The target is a small ubiquitin-related modifier (SUMO) from green plants, a protein that cells attach to other proteins to regulate them.

Target sequence: MTNLPSAATTPVVEKKPAVHESSHVNLKVKSQDGTETPFKIKWTSPLEVLMREYCTQMSLELNSIVFLLDGRPIRAHQTPDQLEMEDGDLIDAMLHQTGGAII

Starting binder, a 126-residue nanobody: EVQLVESGGGLVQAGDSLRLSCTASGRTSSIKVVAWFRQAPGKEREFVSVIRLPLGITDYADSVRGRFSISADSAKNTVYLQMNSLKPEDTAVYYCAVSLYIVVDEDIGEDDMDHWGQGTQVTVSS

Modelled complex:
């Protein structure tokens, strides 16, 4: 009489783990005027912490900025590890278009 | 490149105060974070205090909170560590270090720093 089935029912499909020499990745955020601001963030930290710090440094409201990696919006919960970022990667900071020109 | 020179160390008695200075030269406009670390004989180097520039946001190790105060004078490219109510346990070589990156995470470690000073000795006798 067996009490429980084995825990080997389905294999876990994992992404190949990233091997990082450092606990932090060096990133840059480029503003619309072309200024690049350098940041260090843990591979496992949500990018929200970087987004908030950028806005603090620039005296901007967080919801006024869209952050793009390779033209695609970054979501607050995503981490550098999940996005497979690398040292020197560039994030574009774009003003959220509000109240702009209307047709 | 950035160069850092610490000064203000010395021999004092328990309960005394000292002010350490860290003066930066070279490409100082790139400095984003200034931190103090210390290393007592036979121990690992440990975080003491940090100031994040330009806004001047500060933080401290629990062992020094309320006794030490970090401040910056950007006109002199100098960061100060005011050390009050010194204890024998504060005896260490004190190092100034900087990062050219905005370090986003709350924890400040040695690996976050890009340039280091040579250190200044602080000795607190009982």
């Amino acid at each position: 009489m067996t009490n429980l089935p084995s825990a080997a029912t389905t294999p876990v499909v994992e992404k190949k783990p990233a091997v990082h020499e450092s606990s932090h990745v060096n990133l840059k955020v480029k503003s619309q005027d072309g200024t690049e601001t350098p940041f260090k963030i843990k591979w496992t930290s949500p990018l929200e912490v970087l987004m908030r710090e950028y806005c603090t440094q620039m005296s901007l409201e967080l919801n006024s900025i869209v952050f793009l990696l390779d033209g695609r919006p970054i979501r607050a919960h995503q981490t550098p590890d999940q996005l497979e970022m690398e040292d020197g990667d560039l994030i574009d900071a774009m003003l959220h278009q509000t109240g702009g020109a209307i047709i | 490149e950035v160069q850092l020179v610490e000064s203000g160390g010395g021999l004092v008695q328990a309960g005394d105060s000292l002010r350490l200075s860290c003066t930066a030269s070279g490409r100082t406009s790139s400095i984003k974070v200034v931190a103090w670390f210390r290393q007592a004989p036979g121990k690992e180097r440990e975080f003491v205090s940090v100031i994040r520039l330009p806004l001047g946001i500060t933080d401290y190790a629990d062992s020094v909170r309320g006794r030490f105060s970090i401040s910056a004078d950007s006109a002199k490219n100098t960061v100060y560590l005011q050390m009050n109510s010194l204890k024998p346990e504060d005896t260490a070589v004190y190092y100034c270090a900087v990062s050219l990156y905005i370090v986003v995470d709350e924890d400040i470690g040695e690996d976050d720093m890009d340039h280091w000073g040579q250190g200044t000795q602080v000795t607190v006798s009982s």

The site spanned the target's strand from Thr37 to Lys42, nearby His24 and Asn26, and the helix bearing Val49, Leu50, Glu53, Thr56 and Gln57. The binder's CDR3 lay along the strand, with Ile102 and Val104 hydrogen-bonded to its backbone. Numbering is sequential along each chain, and all substitutions are in the binder. Every structure and effect described here was computed, with nothing measured.

## Mutant 1: I57R

Swapped into the starting design, I57R boosted predicted binding. Ile57 in CDR2 had made no steady contact, whereas arginine, long and positively charged, formed a salt bridge with the target's Glu53. That pairing probably explained the gain, and this mutant became the running best.

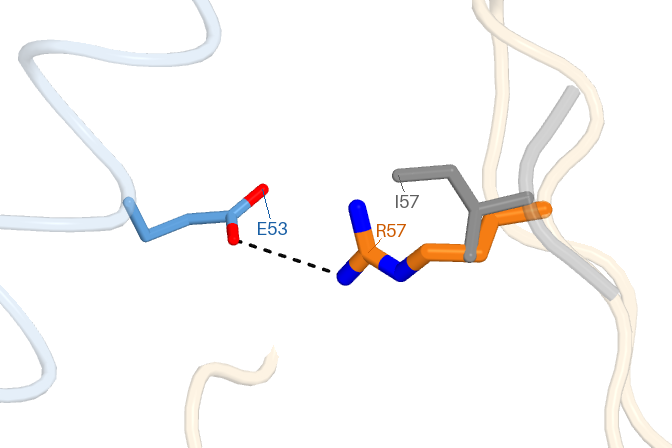
I57R beside the target's Glu53, with the old side chain gray, the new one orange and target residues blue. These views use one predicted model apiece and draw its polar contacts as dashes; only those that persist from model to model count as bonds in the text.

## Mutant 2: L55M + I102L + V104T

When L55M + I102L + V104T went into the binder, predicted affinity fell. Met55 in CDR2 lay against the target's Thr56 and Gln57, but in CDR3, Leu102 lost contact with Glu53, and Thr104 with Phe39, Ile41 and Glu53. The binder's Asp105 and Asp107 also lost their bonds to Lys42. A polar threonine may have suited its greasy surroundings poorly, though no substitution was tested alone. None was kept.

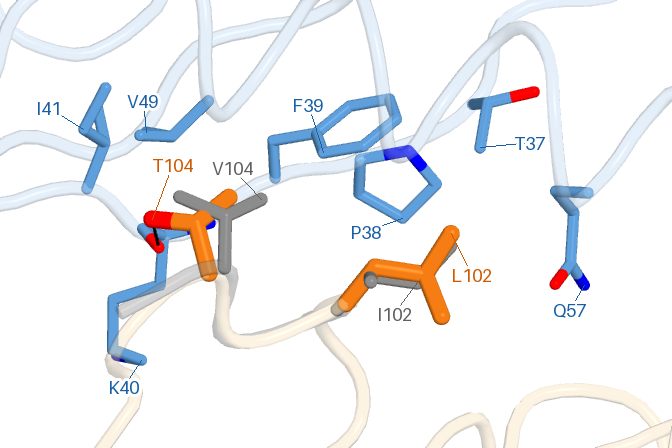
V104T and I102L with target residues including Phe39, Ile41, Val49 and Gln57.

## Mutant 3: L100I + Y101V + D107N

Next came L100I + Y101V + D107N, all in CDR3, which hurt predicted binding badly. Position 100 only grazed the target's Pro38 before and after. Val101 no longer reached Asn26, and neutral Asn107 gave up the salt bridge to Lys42. The binder's Lys32 also left Pro38. The blame could not be divided, and the set was dropped.

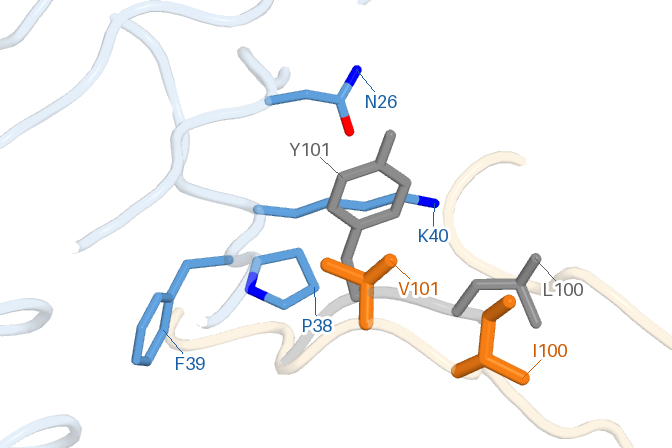
Y101V and L100I with the target's Asn26, Pro38, Phe39 and Lys40.

## Mutant 4: I102A + V104Y + D105W

Introduced into the running best, I102A + V104Y + D105W severely impaired predicted binding. The original CDR3 residues had gripped the target's strand from Pro38 to Lys42, but the mutant could not be placed with confidence. Lost packing at 102 and crowding by two large rings were plausible causes. The set was discarded.

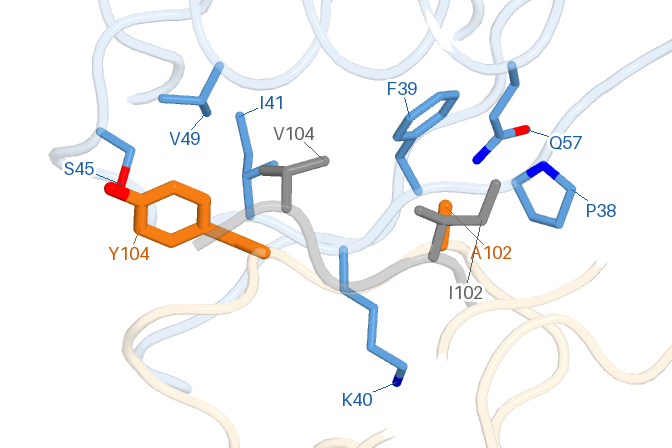
V104Y and I102A with the target's Pro38 to Ile41, Ser45, Val49 and Gln57.

## Mutant 5: D105A

With D105A in the binder, predicted affinity dropped. Asp105 had hydrogen-bonded to the target's Ser45 and the backbone of Lys42. Alanine, which lacks a polar side chain, merely brushed His24. Those bonds seemed useful in this background, so aspartate stayed.

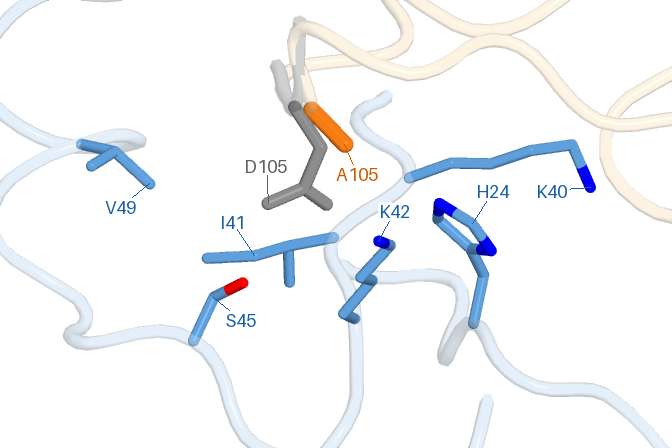
D105A with target residues including His24, Lys42 and Ser45.

## Mutant 6: I102W + V103E + D112S

The CDR3 combination I102W + V103E + D112S hurt predicted binding greatly. Trp102 kept the backbone bonds, but touched the target's Thr37 and no longer Glu53. Glu103 traded packing against Lys40 for a hydrogen bond to His24, while Ser112 lost its own bond to that histidine. Tryptophan's bulk was only one possible cause, and all three were rejected.

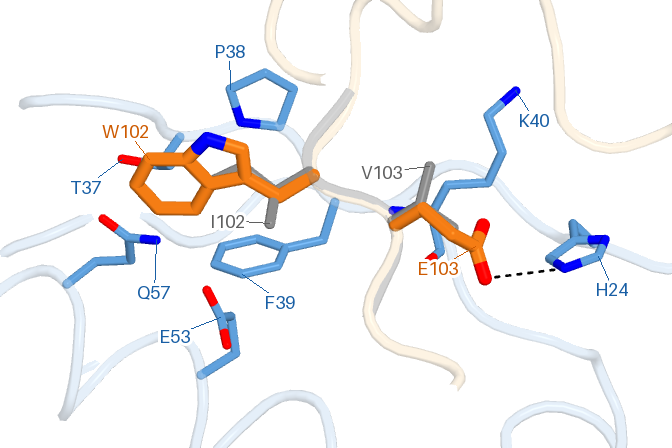
I102W and V103E with target residues including His24, Thr37, Phe39 and Lys40.

## Mutant 7: S99R

Swapped into the running best, S99R sharply impaired predicted binding. Ser99 in CDR3 had only skimmed the target's Lys40, and with arginine no reliable arrangement of the complex emerged. A large positive side chain may have repelled that lysine or disturbed the loop. Serine stayed.

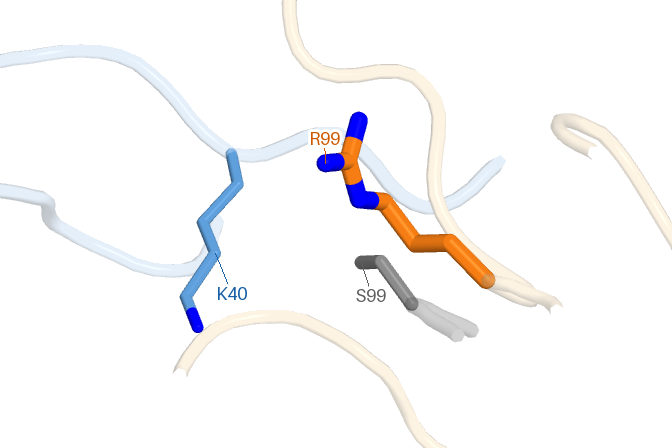
S99R near the target's Lys40.

## Mutant 8: Y101S

When Y101S went in, predicted affinity held. Serine still touched the target's Pro38, Phe39 and Lys40, although contact with Asn26 disappeared, as did that between the binder's Lys32 and Pro38. The ring appeared dispensable here, but removing it gained nothing, so tyrosine remained.

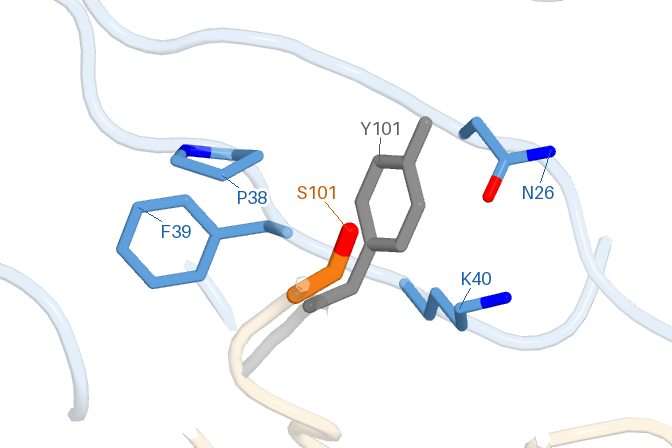
Y101S with the target's Asn26, Pro38, Phe39 and Lys40.

## Mutant 9: V104F

Then came V104F, which hurt predicted binding heavily. Phenylalanine touched the same target residues as valine: Phe39, Ile41, Val49, Leu50 and Glu53. However, the backbone bond to Lys40 vanished, along with those from the binder's Asp105 to Lys42 and Ser45. The ring probably pushed CDR3 off the strand, and it was not kept.

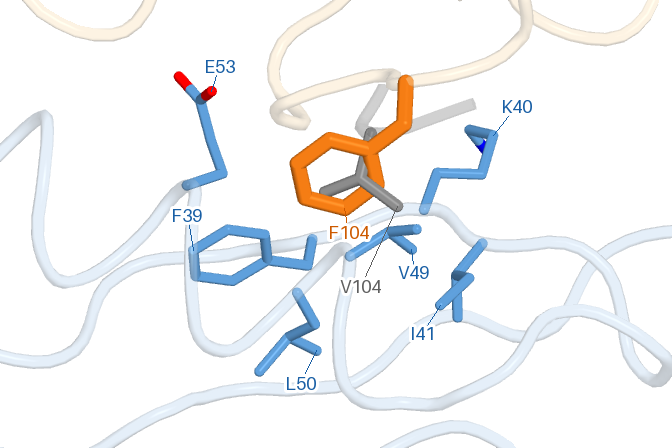
V104F among the target's Phe39, Lys40, Ile41, Val49, Leu50 and Glu53.

## Mutant 10: L55G

Placed in the running best, L55G did not appreciably alter predicted binding. Leu55 had made only glancing contact with the target's Thr56. Glycine made no steady contact, while the binder's Pro54 settled against Gln57. Leucine seemed to contribute little, but the running best stood.

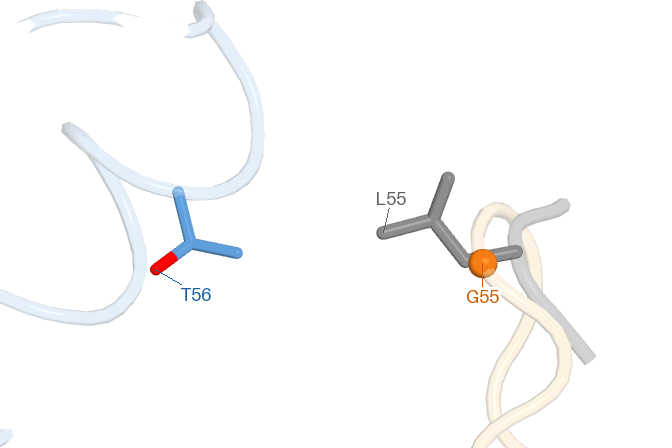
L55G near the target's Thr56.

## Mutant 11: V104A

With V104A in the binder, predicted affinity rose. Alanine retained the backbone bond to the target's Lys40 and contact with Ile41, Val49 and Leu50, while giving up Phe39 and Glu53. The binder's Ile102 gained contact with Thr37 and Asp112 a backbone bond to Lys40, though Val103 left Lys40 and Asp107 lost its salt bridge. A smaller side chain may have let CDR3 sit more comfortably. This became the running best.

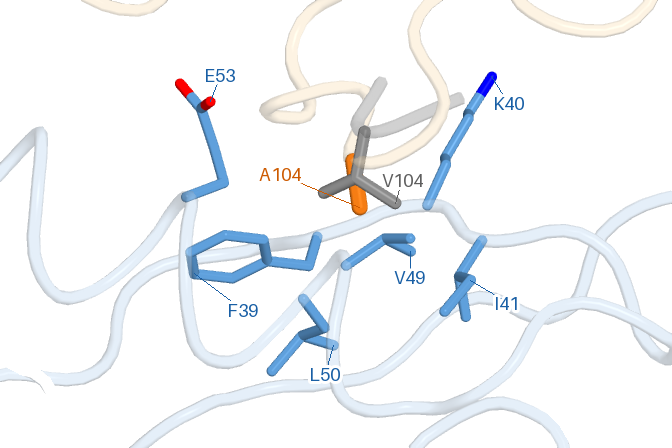
V104A among the target's Phe39, Lys40, Ile41, Val49, Leu50 and Glu53.

## Mutant 12: K32Y + L55R + D105A

The next set, K32Y + L55R + D105A, helped predicted binding. In CDR1, Tyr32 covered the target's Thr37 as well as Pro38. Arg55 exchanged contact with Thr56 for packing against Gln57 and a hydrogen bond to Ser59. Elsewhere in the binder, Arg52 formed a second salt bridge to Glu53, and Tyr101 a hydrogen bond to Asn26.

Ala105 again forfeited the bonds to Lys42 and Ser45. Since D105A alone had been unfavorable, either the other substitutions outweighed its cost or the altered background reduced it. All three were carried forward.

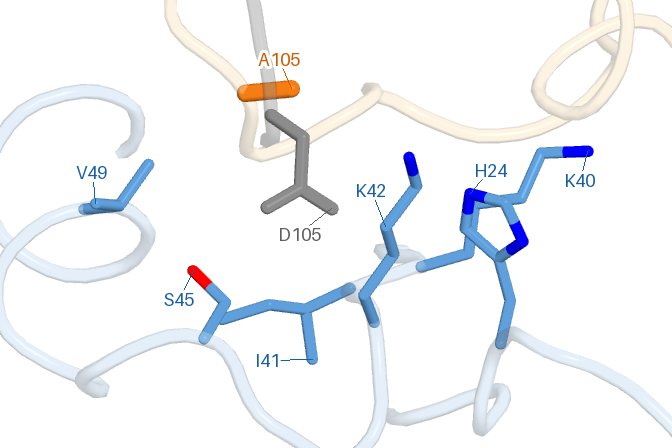
D105A with target residues including Lys42, Ser45 and Val49.

## Mutant 13: A104I

Swapped into the running best, A104I greatly impaired predicted binding. Isoleucine kept the backbone bond and added packing against the target's Phe39, Lys40 and Glu53. Yet in CDR2, Arg52 lost its salt bridge, Arg55 shifted from Gln57 to Thr56, and Arg57 left Thr56. Extra bulk apparently changed how the binder met the helix, so alanine stayed.

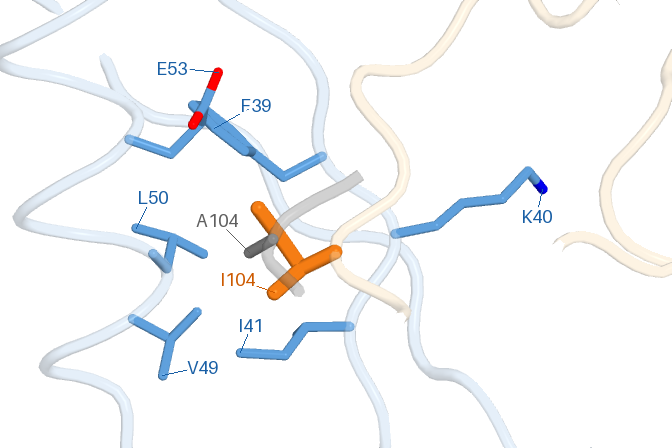
A104I among the target's Phe39, Lys40, Ile41, Val49, Leu50 and Glu53.

## Mutant 14: Y101D

When Y101D went in, predicted affinity fell steeply. Tyrosine had lain over the target's Asn26 and Pro38 to Lys40, whereas the aspartate mutant yielded no trustworthy complex. Serine had been tolerated earlier, so partly burying a charge was a likelier problem than losing the ring. The substitution was dropped.

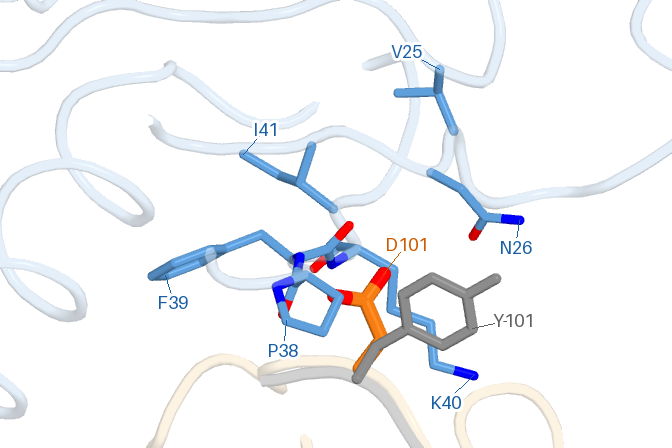
Y101D laid onto the earlier design's pose, with target residues including Asn26, Pro38, Phe39 and Lys40.

## Mutant 15: Y101F

At the same position, Y101F left predicted binding about unchanged. Phenylalanine covered the same four target residues without the hydrogen bond to Asn26, suggesting that this bond mattered little. Tyrosine was retained.

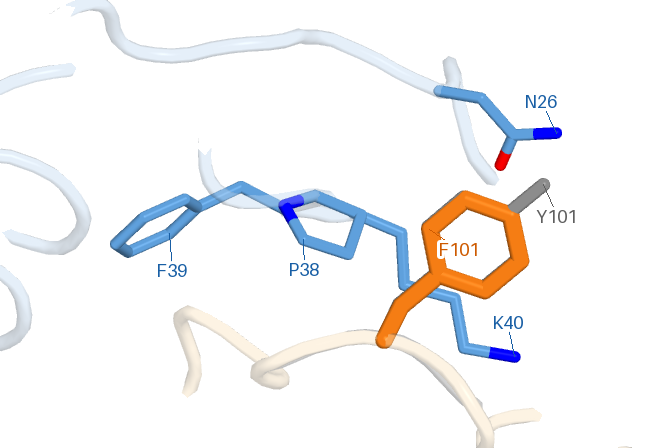
Y101F with the target's Asn26, Pro38, Phe39 and Lys40.

## Mutant 16: Y32I

Introduced into the running best, Y32I strongly impaired predicted binding. Isoleucine touched the target's Pro38 but not Thr37, and the binder's Arg55 lost contact with Gln57. Tyrosine's longer, flat side chain probably covered this end of the strand better, and it stayed.

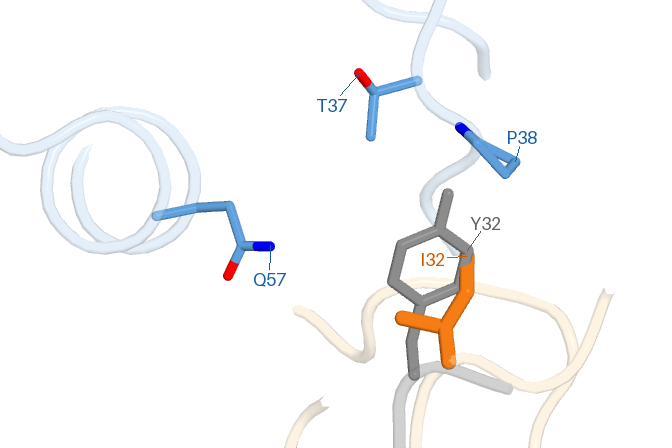
Y32I with the target's Thr37, Pro38 and Gln57.

## What the predictions favored

The best design was mutant 12, carrying K32Y + L55R + I57R + V104A + D105A. Its interface was modelled with confidence, and its predicted binding was far better than the starting design's.

Final sequence: EVQLVESGGGLVQAGDSLRLSCTASGRTSSIYVVAWFRQAPGKEREFVSVIRLPRGRTDYADSVRGRFSISADSAKNTVYLQMNSLKPEDTAVYYCAVSLYIVAAEDIGEDDMDHWGQGTQVTVSS

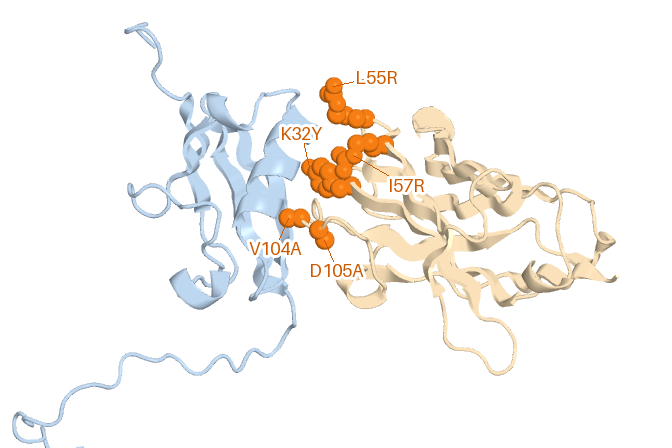
The final complex, with the target pale blue, the binder pale orange and side chains that differ from the start as orange spheres.

The predictions favored a CDR3 paired with the target's strand through backbone bonds from binder positions 102 and 104. Alanine did best at 104, facing Ile41, Val49 and Leu50. Ile102 lay against Phe39, though it was never varied alone. Position 101 accepted tyrosine, phenylalanine or serine.

Around this core, the models favored Arg57 opposite the target's Glu53 and Tyr32 over Thr37 and Pro38. The binder's Arg52 and Arg55 added helix-side contacts, while its Asp111, Asp112 and Asp114 met the target's Lys42, His24 and Lys40, although none of these five was tested individually.

The predictions argued against bulk at binder position 104, aspartate at 101, arginine at 99, isoleucine at 32, and removing Asp105 without accompanying changes.